Changing a minibinder against ribosomal protein uL16A

The binder described here covers a sheet of strands and the surrounding loops on large ribosomal subunit protein uL16A. This surface mixes nonpolar patches with arginines, histidines and exposed backbone. All structures and outcomes below were computed, and none was measured in an experiment.

Target sequence: MARRPARCYRYCKNKPYPKSRYNRAVPDSKIRIFDLGRKRAGVDEFPLCIHLVSNEYEQITSEALEAARICANKYLVKIGGKDSFHLRVRAHPFHVVRINKMLSCAGADRLQTGMRHAFGKPNGLVARVNIGQILMSVRTKDSSRATAIEALRRCQYKFPGQQRIIVSKKWGFSQYARDEYIEKRSRGEIIPDGCYAKFLNKRGSLQEKLDLFPEASFNLA

Starting binder, 65 residues: EEDFTEEDLYLATLYSNVREANPEKEISMEEFRRLLRRKGFSAFDFASFNFSREEARRLFEYLQQ

The predicted pose of the binder on its target:
């Protein structure tokens, strides 16, 4: 076995421990792609949004996230084609889990040496998720509702805990209820801004943040 | 439980990613919500973002300014 079973890392037992300059030699994450399908589709194209939401406070391995991403994508592509949806994994495996292979020194520790100071080596990456946290989202056309629900239902088998599938009352990934979106869009009070919409009276300034995130995928008008 | 608002779901998602990228900071979800609102954001403003760890760290630093 090249790696420990995911069940060893299911529960949050330690403080968050990300990769840093002091925490090196961390294995690469299995999941590196978080958006699939027609991810550059405008906000008007995909009104339906469905979430897979965690009902557990737990850790999910990068391998499990990758397996779920592949599972959902395969089904969505099979039924509707690669351009029929936008799939997004919203959990990110920043936490480094460790392994301590020196545990056999219990018999040798009669000499009162620093057994209590054994610090494990990085062995993988997990996402520490809260109850109510969205793990994955799909936006698609209303005609594909059943397909999207089934894709996310299949992903439940890839995660250790319980998840719920929630059909969003909002338009796509926007903050607007579907009826509100249609009304405000027809009045010209909101305009498309990539895969979501902005109100003409902005809630905040994303323009000021471009210098903070020069390589980030911010959706700008 | 189905009492979560959809904003609460997005907030929990963003909060988890930002906090896990900044483990030295002890901040509650409600304090994080207040930081967002102080800068004129809701959790929905980040619904389309796909953050790296460094970007999540930089976002938190910005919110605390």
């Amino acid at each position: 076995m090249a790696r420990r079973p995911a069940r060893c890392y299911r529960y949050c037992k330690n403080k968050p421990y990300p990769k840093s300059r002091y925490n090196r030699a961390v294995p690469d994450s299995k999941i590196r792609i978080f958006d699939l399908g027609r991810k550059r589709a405008g906000v008007d194209e995909f009104p339906l949004c469905i979430h897979l939401v965690s009902n557990e406070y737990e850790q999910i391995t990068s391998e499990a996230l990758e397996a779920a991403r592949i599972c959902a994508n395969k089904y969505l592509v099979k039924i509707g084609g690669k351009d029929s949806f936008h799939l997004r994994v919203r959990a990110h495996p920043f936490h480094v889990v460790r392994i301590n292979k020196m545990l056999s020194c219990a018999g040798a520790d009669r000499l009162q040496t620093g057994m209590r100071h054994a610090f494990g080596k990085p062995n993988g990456l997990v996402a520490r998720v809260n109850i109510g946290q969205i793990l994955m989202s799909v936006r698609t056309k209303d005609s594909s509702r059943a397909t999207a629900i089934e894709a996310l239902r299949r992903c439940q088998y890839k995660f250790p805990g319980q998840q719920r599938i929630i059909v969003s009352k909002k338009w796509g990934f926007s903050q607007y209820a579907r009826d509100e979106y249609i009304e405000k869009r027809s009045r010209g009070e909101i305009i498309p801004d990539g895969c979501y919409a902005k109100f003409l009276n902005k809630r905040g300034s994303l323009q000021e943040k471009l210098d903070l995130f020069p390589e980030a995928s911010f959706n700008l008008a | 439980e189905e009492d979560f608002t959809e904003e609460d779901l997005y907030l929990a998602t963003l909060y988890s990613n930002v906090r896990e990228a900044n483990p030295e900071k002890e901040i509650s979800m409600e304090e994080f919500r207040r930081l967002l609102r102080r800068k004129g954001f809701s959790a929905f403003d980040f619904a389309s973002f796909n953050f790296s760890r460094e970007e999540a760290r930089r976002l938190f630093e910005y919110l605390q300014q």

At the start, the binder's first helix lay across the sheet, with L9, Y10 and T13 meeting target I134 and its neighbours. Binder A47 and S48 made backbone hydrogen bonds to target R88, and the last helix rested on target L212 and F213.

Trial 1, A12L/A47E, was predicted to be very damaging. Binder A12 had rested on target Q133, and the backbone of A47 had bonded to target R88 and R90. The variant could not be placed reliably. Larger side chains may have crowded either site, but neither change was tested alone.

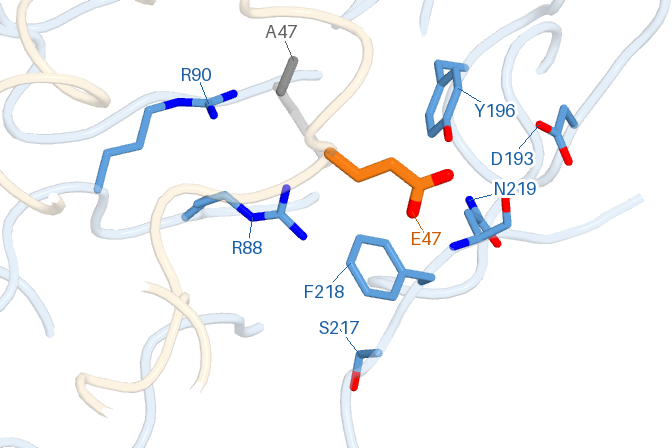
A47E overlaid on the earlier pose near target R88, R90 and Y196, with the old side chain gray, the new one orange and target residues blue. In every panel, a dashed line is a polar contact in that particular model; the text follows the consensus of the predictions, so the two can differ.

Trial 2 made Y10F/P23K/S52D, and predicted binding was weaker. Binder Y10 had lain against target H51, R90 and I134, and P23 against target P16 and P18, while S52 grazed target F94. The changes removed a ring hydroxyl and added two charges, but without a dependable pose the cause remained unclear.

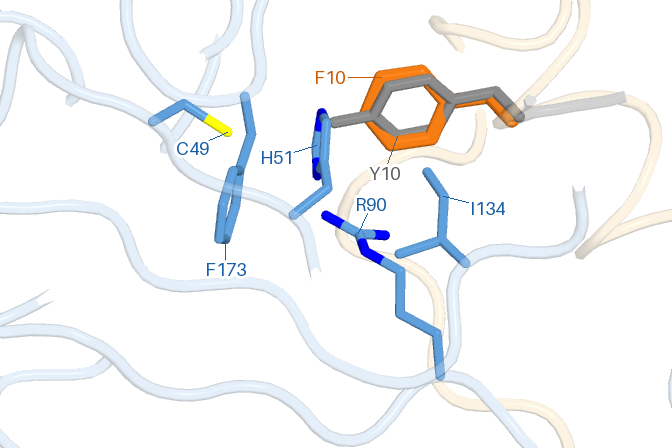
Y10F overlaid on the earlier pose beside target H51, R90 and I134.

In trial 3, E6N/P23I gave much weaker predicted binding. Binder E6 had hydrogen-bonded to target H51 and S168 and leaned on target K170. Asparagine removed a negative charge near that lysine, while isoleucine removed proline's constraint on a binder loop. Either could explain why no convincing pose emerged.

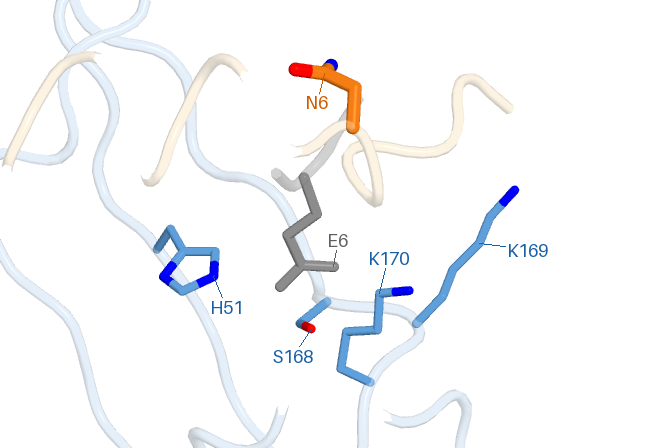
E6N overlaid on the earlier pose near target H51, S168 and K170.

Trial 4, A12E/N17M/F51Y, was predicted to be severely damaging. Binder N17 had bonded to the backbone of target R90 and touched target H92, with binder F51 brushing target H92 and F94. The variant's placement was uncertain. All three side chains grew, including the one facing target Q133 at position 12, so crowding is a possible cause.

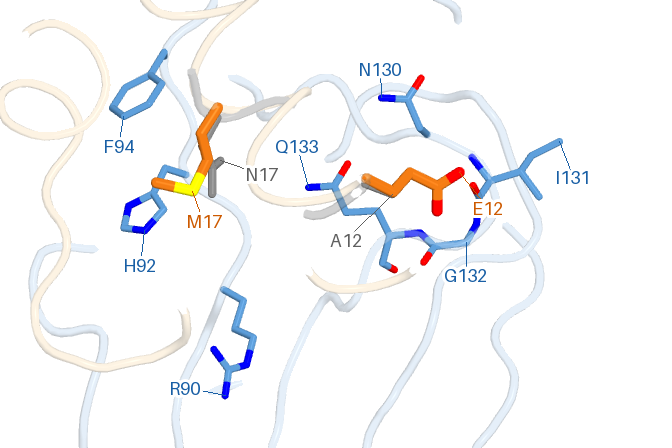
N17M and A12E overlaid on the earlier pose with target R90, H92 and Q133.

With Y15N/N50Y in trial 5, predicted binding was far weaker. Binder Y15 had only skimmed target N130, whereas N50 had touched target F34 and hydrogen-bonded to target H92. A bulky tyrosine may not fit where that small amide sat, though there was no trustworthy pose to confirm it.

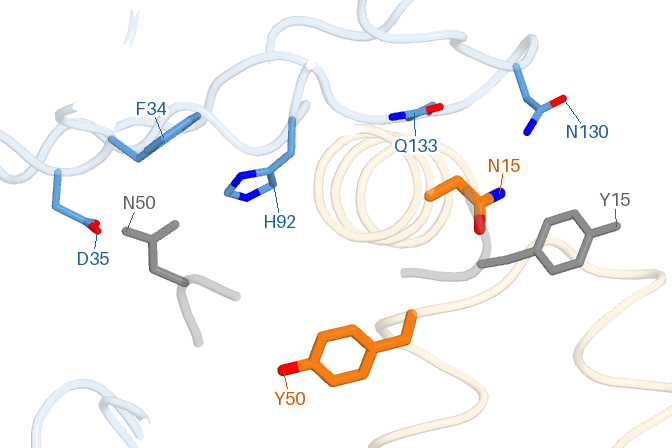
N50Y and Y15N overlaid on the earlier pose with target F34, H92 and N130.

Trial 6 introduced F4Y/E6G/A21R and was predicted to be very damaging. Binder F4 had covered target I131 and G132, and A21 had sat against target F94. Glycine removed the E6 side chain and tends to loosen helices, while arginine put bulk and charge at a small nonpolar contact. No reliable pose distinguished these possibilities, and the starting sequence remained the best design so far.

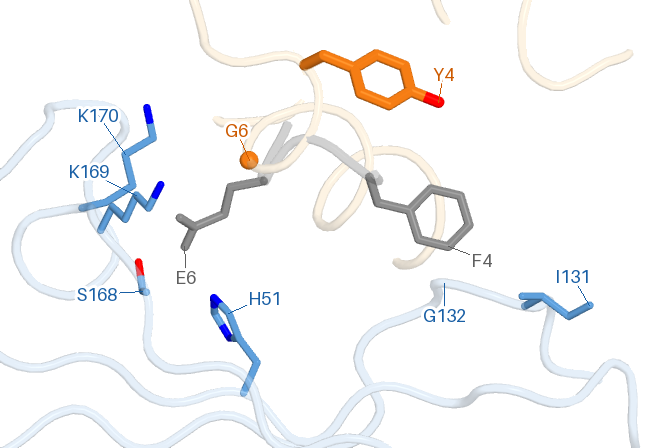
E6G and F4Y overlaid on the earlier pose near target I131, G132, S168 and K170.

Trial 7, N17S/E20Q/M29R, was predicted to be highly advantageous. Binder E20 had formed a salt bridge with target R128. Q20 instead hydrogen-bonded to the backbone of target H92, F94, H95 and R128. An amide can both donate and accept hydrogen bonds, which probably suits exposed backbone better than a carboxylate that only accepts them.

Binder S17 gave up the bond to the backbone of target R90, and R29 reached the backbone of target I131, where methionine had made no lasting contact. Binder S16 also switched from target N130 to the backbone of target R128. No single change could take the credit, and all three were carried forward.

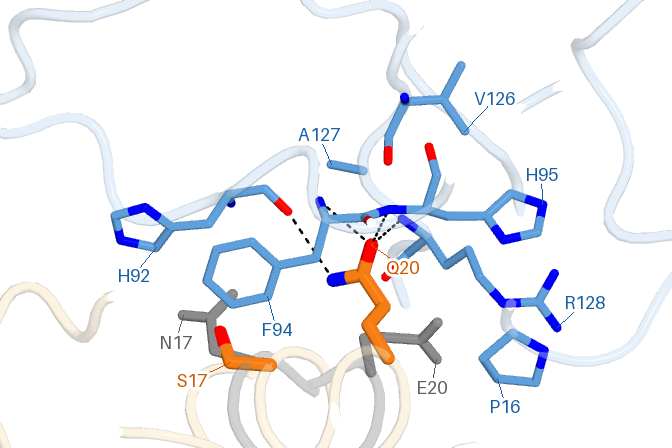
E20Q and N17S with target H92, F94, H95 and R128.

Trial 8 added A12N/S48R, and predicted binding was stronger. Binder N12 kept alanine's contact with target Q133 and gained a hydrogen bond to the backbone of target G132. Binder R48 retained serine's backbone bond to target R88, added one to target Y196 and formed a salt bridge with target D193. These polar gains apparently outweighed contacts lost elsewhere with target E208 and K209. Both changes joined the best design so far.

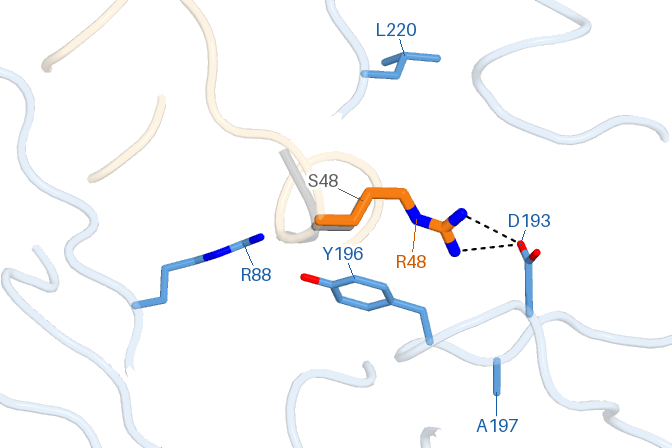
S48R with target R88, D193 and Y196.

Trial 9, R19Y/R53V, was predicted to be tolerated, with binding about the same. Binder Y19 settled on target P16, which arginine had hardly reached. Valine at binder position 53 still touched target F94 but lost the contacts that arginine by then made with target P18 and K19. Gains and losses may have cancelled, and the changes were not kept.

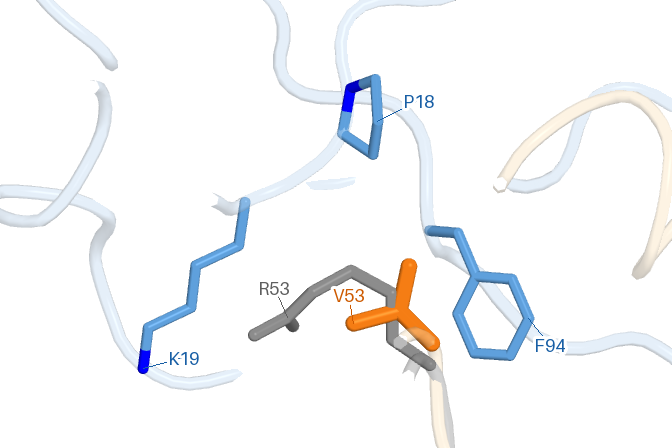
R53V with target P18, K19 and F94.

In trial 10, Y10F/P23Y/R48N weakened predicted binding. Binder F10 kept the same partners as tyrosine, and Y23 added target Y17 to proline's contacts. Binder N48 still lay on target Y196, but lost the salt bridge to target D193 and its backbone bonds to target R88 and Y196. That loss is the likeliest explanation, although it was not isolated.

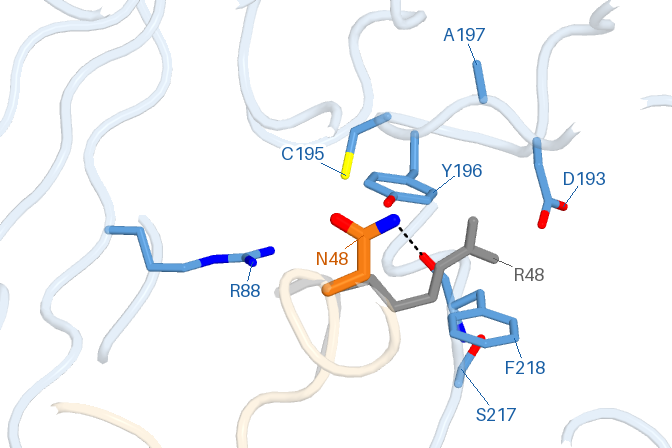
R48N with target R88, D193 and Y196.

Trial 11 combined R53Y/E55N and was predicted to be damaging. Binder Y53 stayed against target P18 and F94 but lost arginine's bond to the backbone of target K19. Binder position 55 went from grazing target S217 to resting on target F213, and binder Q20 lost its bond to target F94. Both bonds had also vanished in the tolerated trial 9, so these losses do not explain the difference.

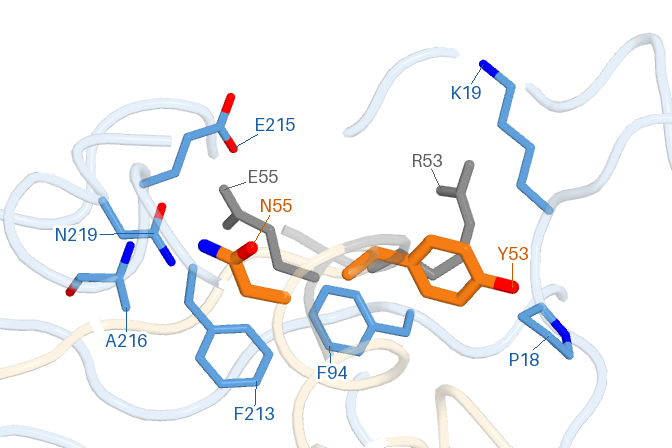
R53Y and E55N with target P18, K19, F94 and F213.

For trial 12, E6D/F46L, predicted binding was essentially unchanged. Like glutamate, binder D6 bonded to target S168 and the backbone of target K169 while touching target K170. Neither residue at binder position 46 made a steady contact. The shorter acid thus seemed an adequate substitute, but the changes were not adopted.

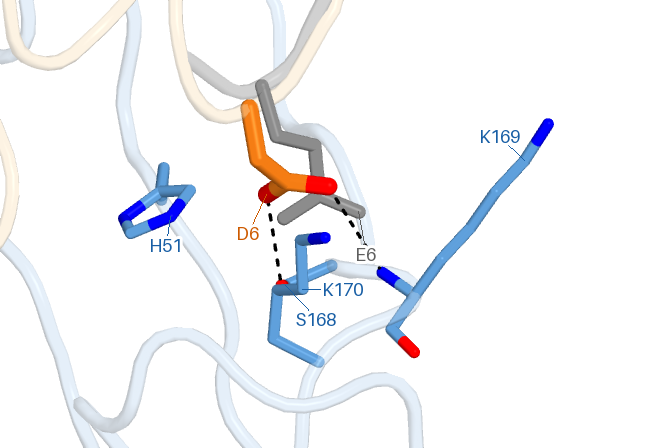
E6D with target S168, K169 and K170.

Trial 13 made E2F/N12S/R48D, and predicted binding was weaker. Binder F2 made only glancing contacts where glutamate had held none, and S12 lost the bond to target G132. Binder D48 exchanged the salt bridge with target D193 for one with target R88. An acid near target D193 may suffer repulsion that offsets such a bridge, though the loss at position 12 could matter as much.

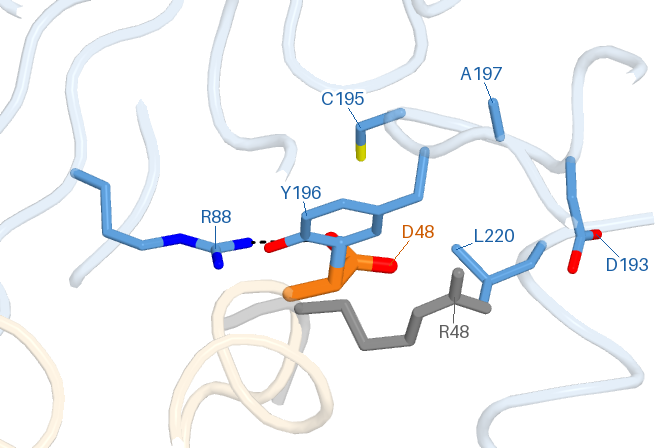
R48D with target R88, D193, C195 and Y196.

Trial 14, E6N/R53D, was predicted to be severely damaging. No dependable pose was found. The changes removed the binder's acid beside target K169 and K170 and reversed its charge beside target K19. Every variant lacking an acid at position 6 had now fared very badly, whereas aspartate was tolerated. This suggests that the charge matters, although other changes always came with its loss.

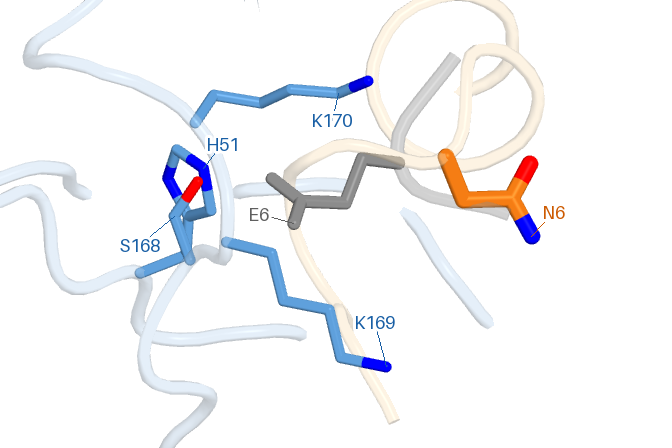
E6N overlaid on the earlier pose with target S168, K169 and K170.

With N12R/Q65S in trial 15, predicted binding was weaker. Binder R12 still lay on target G132 and Q133, but its hydrogen bond moved from the backbone of target G132 to that of I131. Binder position 65 had no steady contact before or after, so arginine probably fitted position 12 less well than asparagine, despite a new salt bridge between binder D3 and target R164.

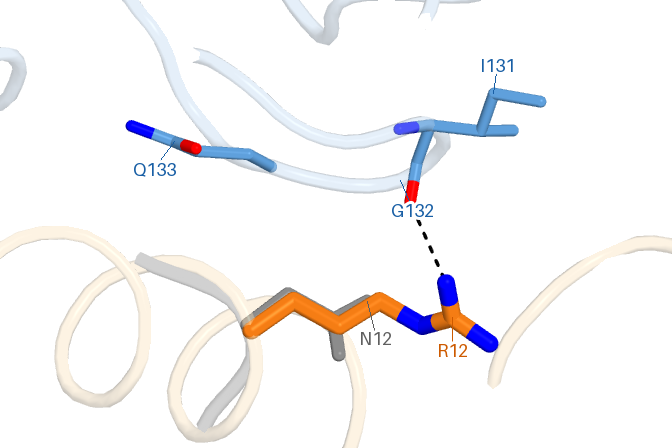
N12R with target I131, G132 and Q133.

The best design overall came from trial 8 and carried A12N/N17S/E20Q/M29R/S48R. Its interface was modelled with confidence, and its predicted binding was much stronger than that of the starting binder.

Final sequence: EEDFTEEDLYLNTLYSSVRQANPEKEISREEFRRLLRRKGFSAFDFARFNFSREEARRLFEYLQQ

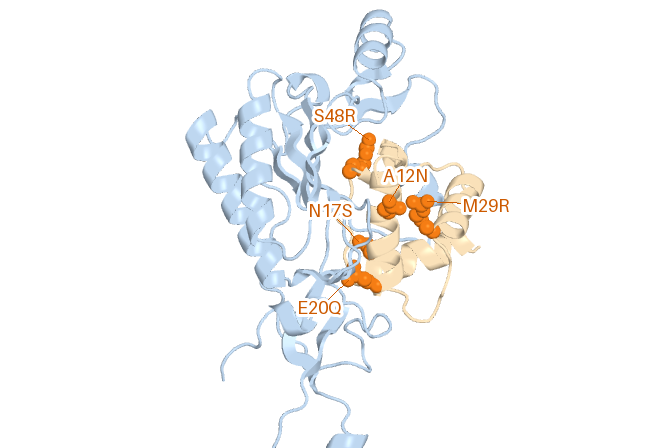
The whole final complex, with the target pale blue, the binder pale orange and side chains that differ from the start as orange spheres.

The predictions favor a binder whose F4, L9, Y10 and T13 cover the patch around target G132 to I134, flanked by polar side chains that bond to exposed target backbone. The preferred ones were asparagine at binder position 12 and glutamine at 20, the latter introduced together with serine at 17 and arginine at 29. They also favor an acid at binder position 6 near target S168 to K170, arginine at 48 reaching target D193, and backbone at 47 and 48 available to bond with target R88. Binder N50 against target H92 and R53 against target P18, K19 and F94 extend the interface.

The changes to avoid, inferred from combinations rather than single substitutions, are loss of the acid at binder position 6, long side chains at 12, asparagine or aspartate in place of R48, tyrosine or aspartate at 53, and added bulk at 17, 21, 47 or 50.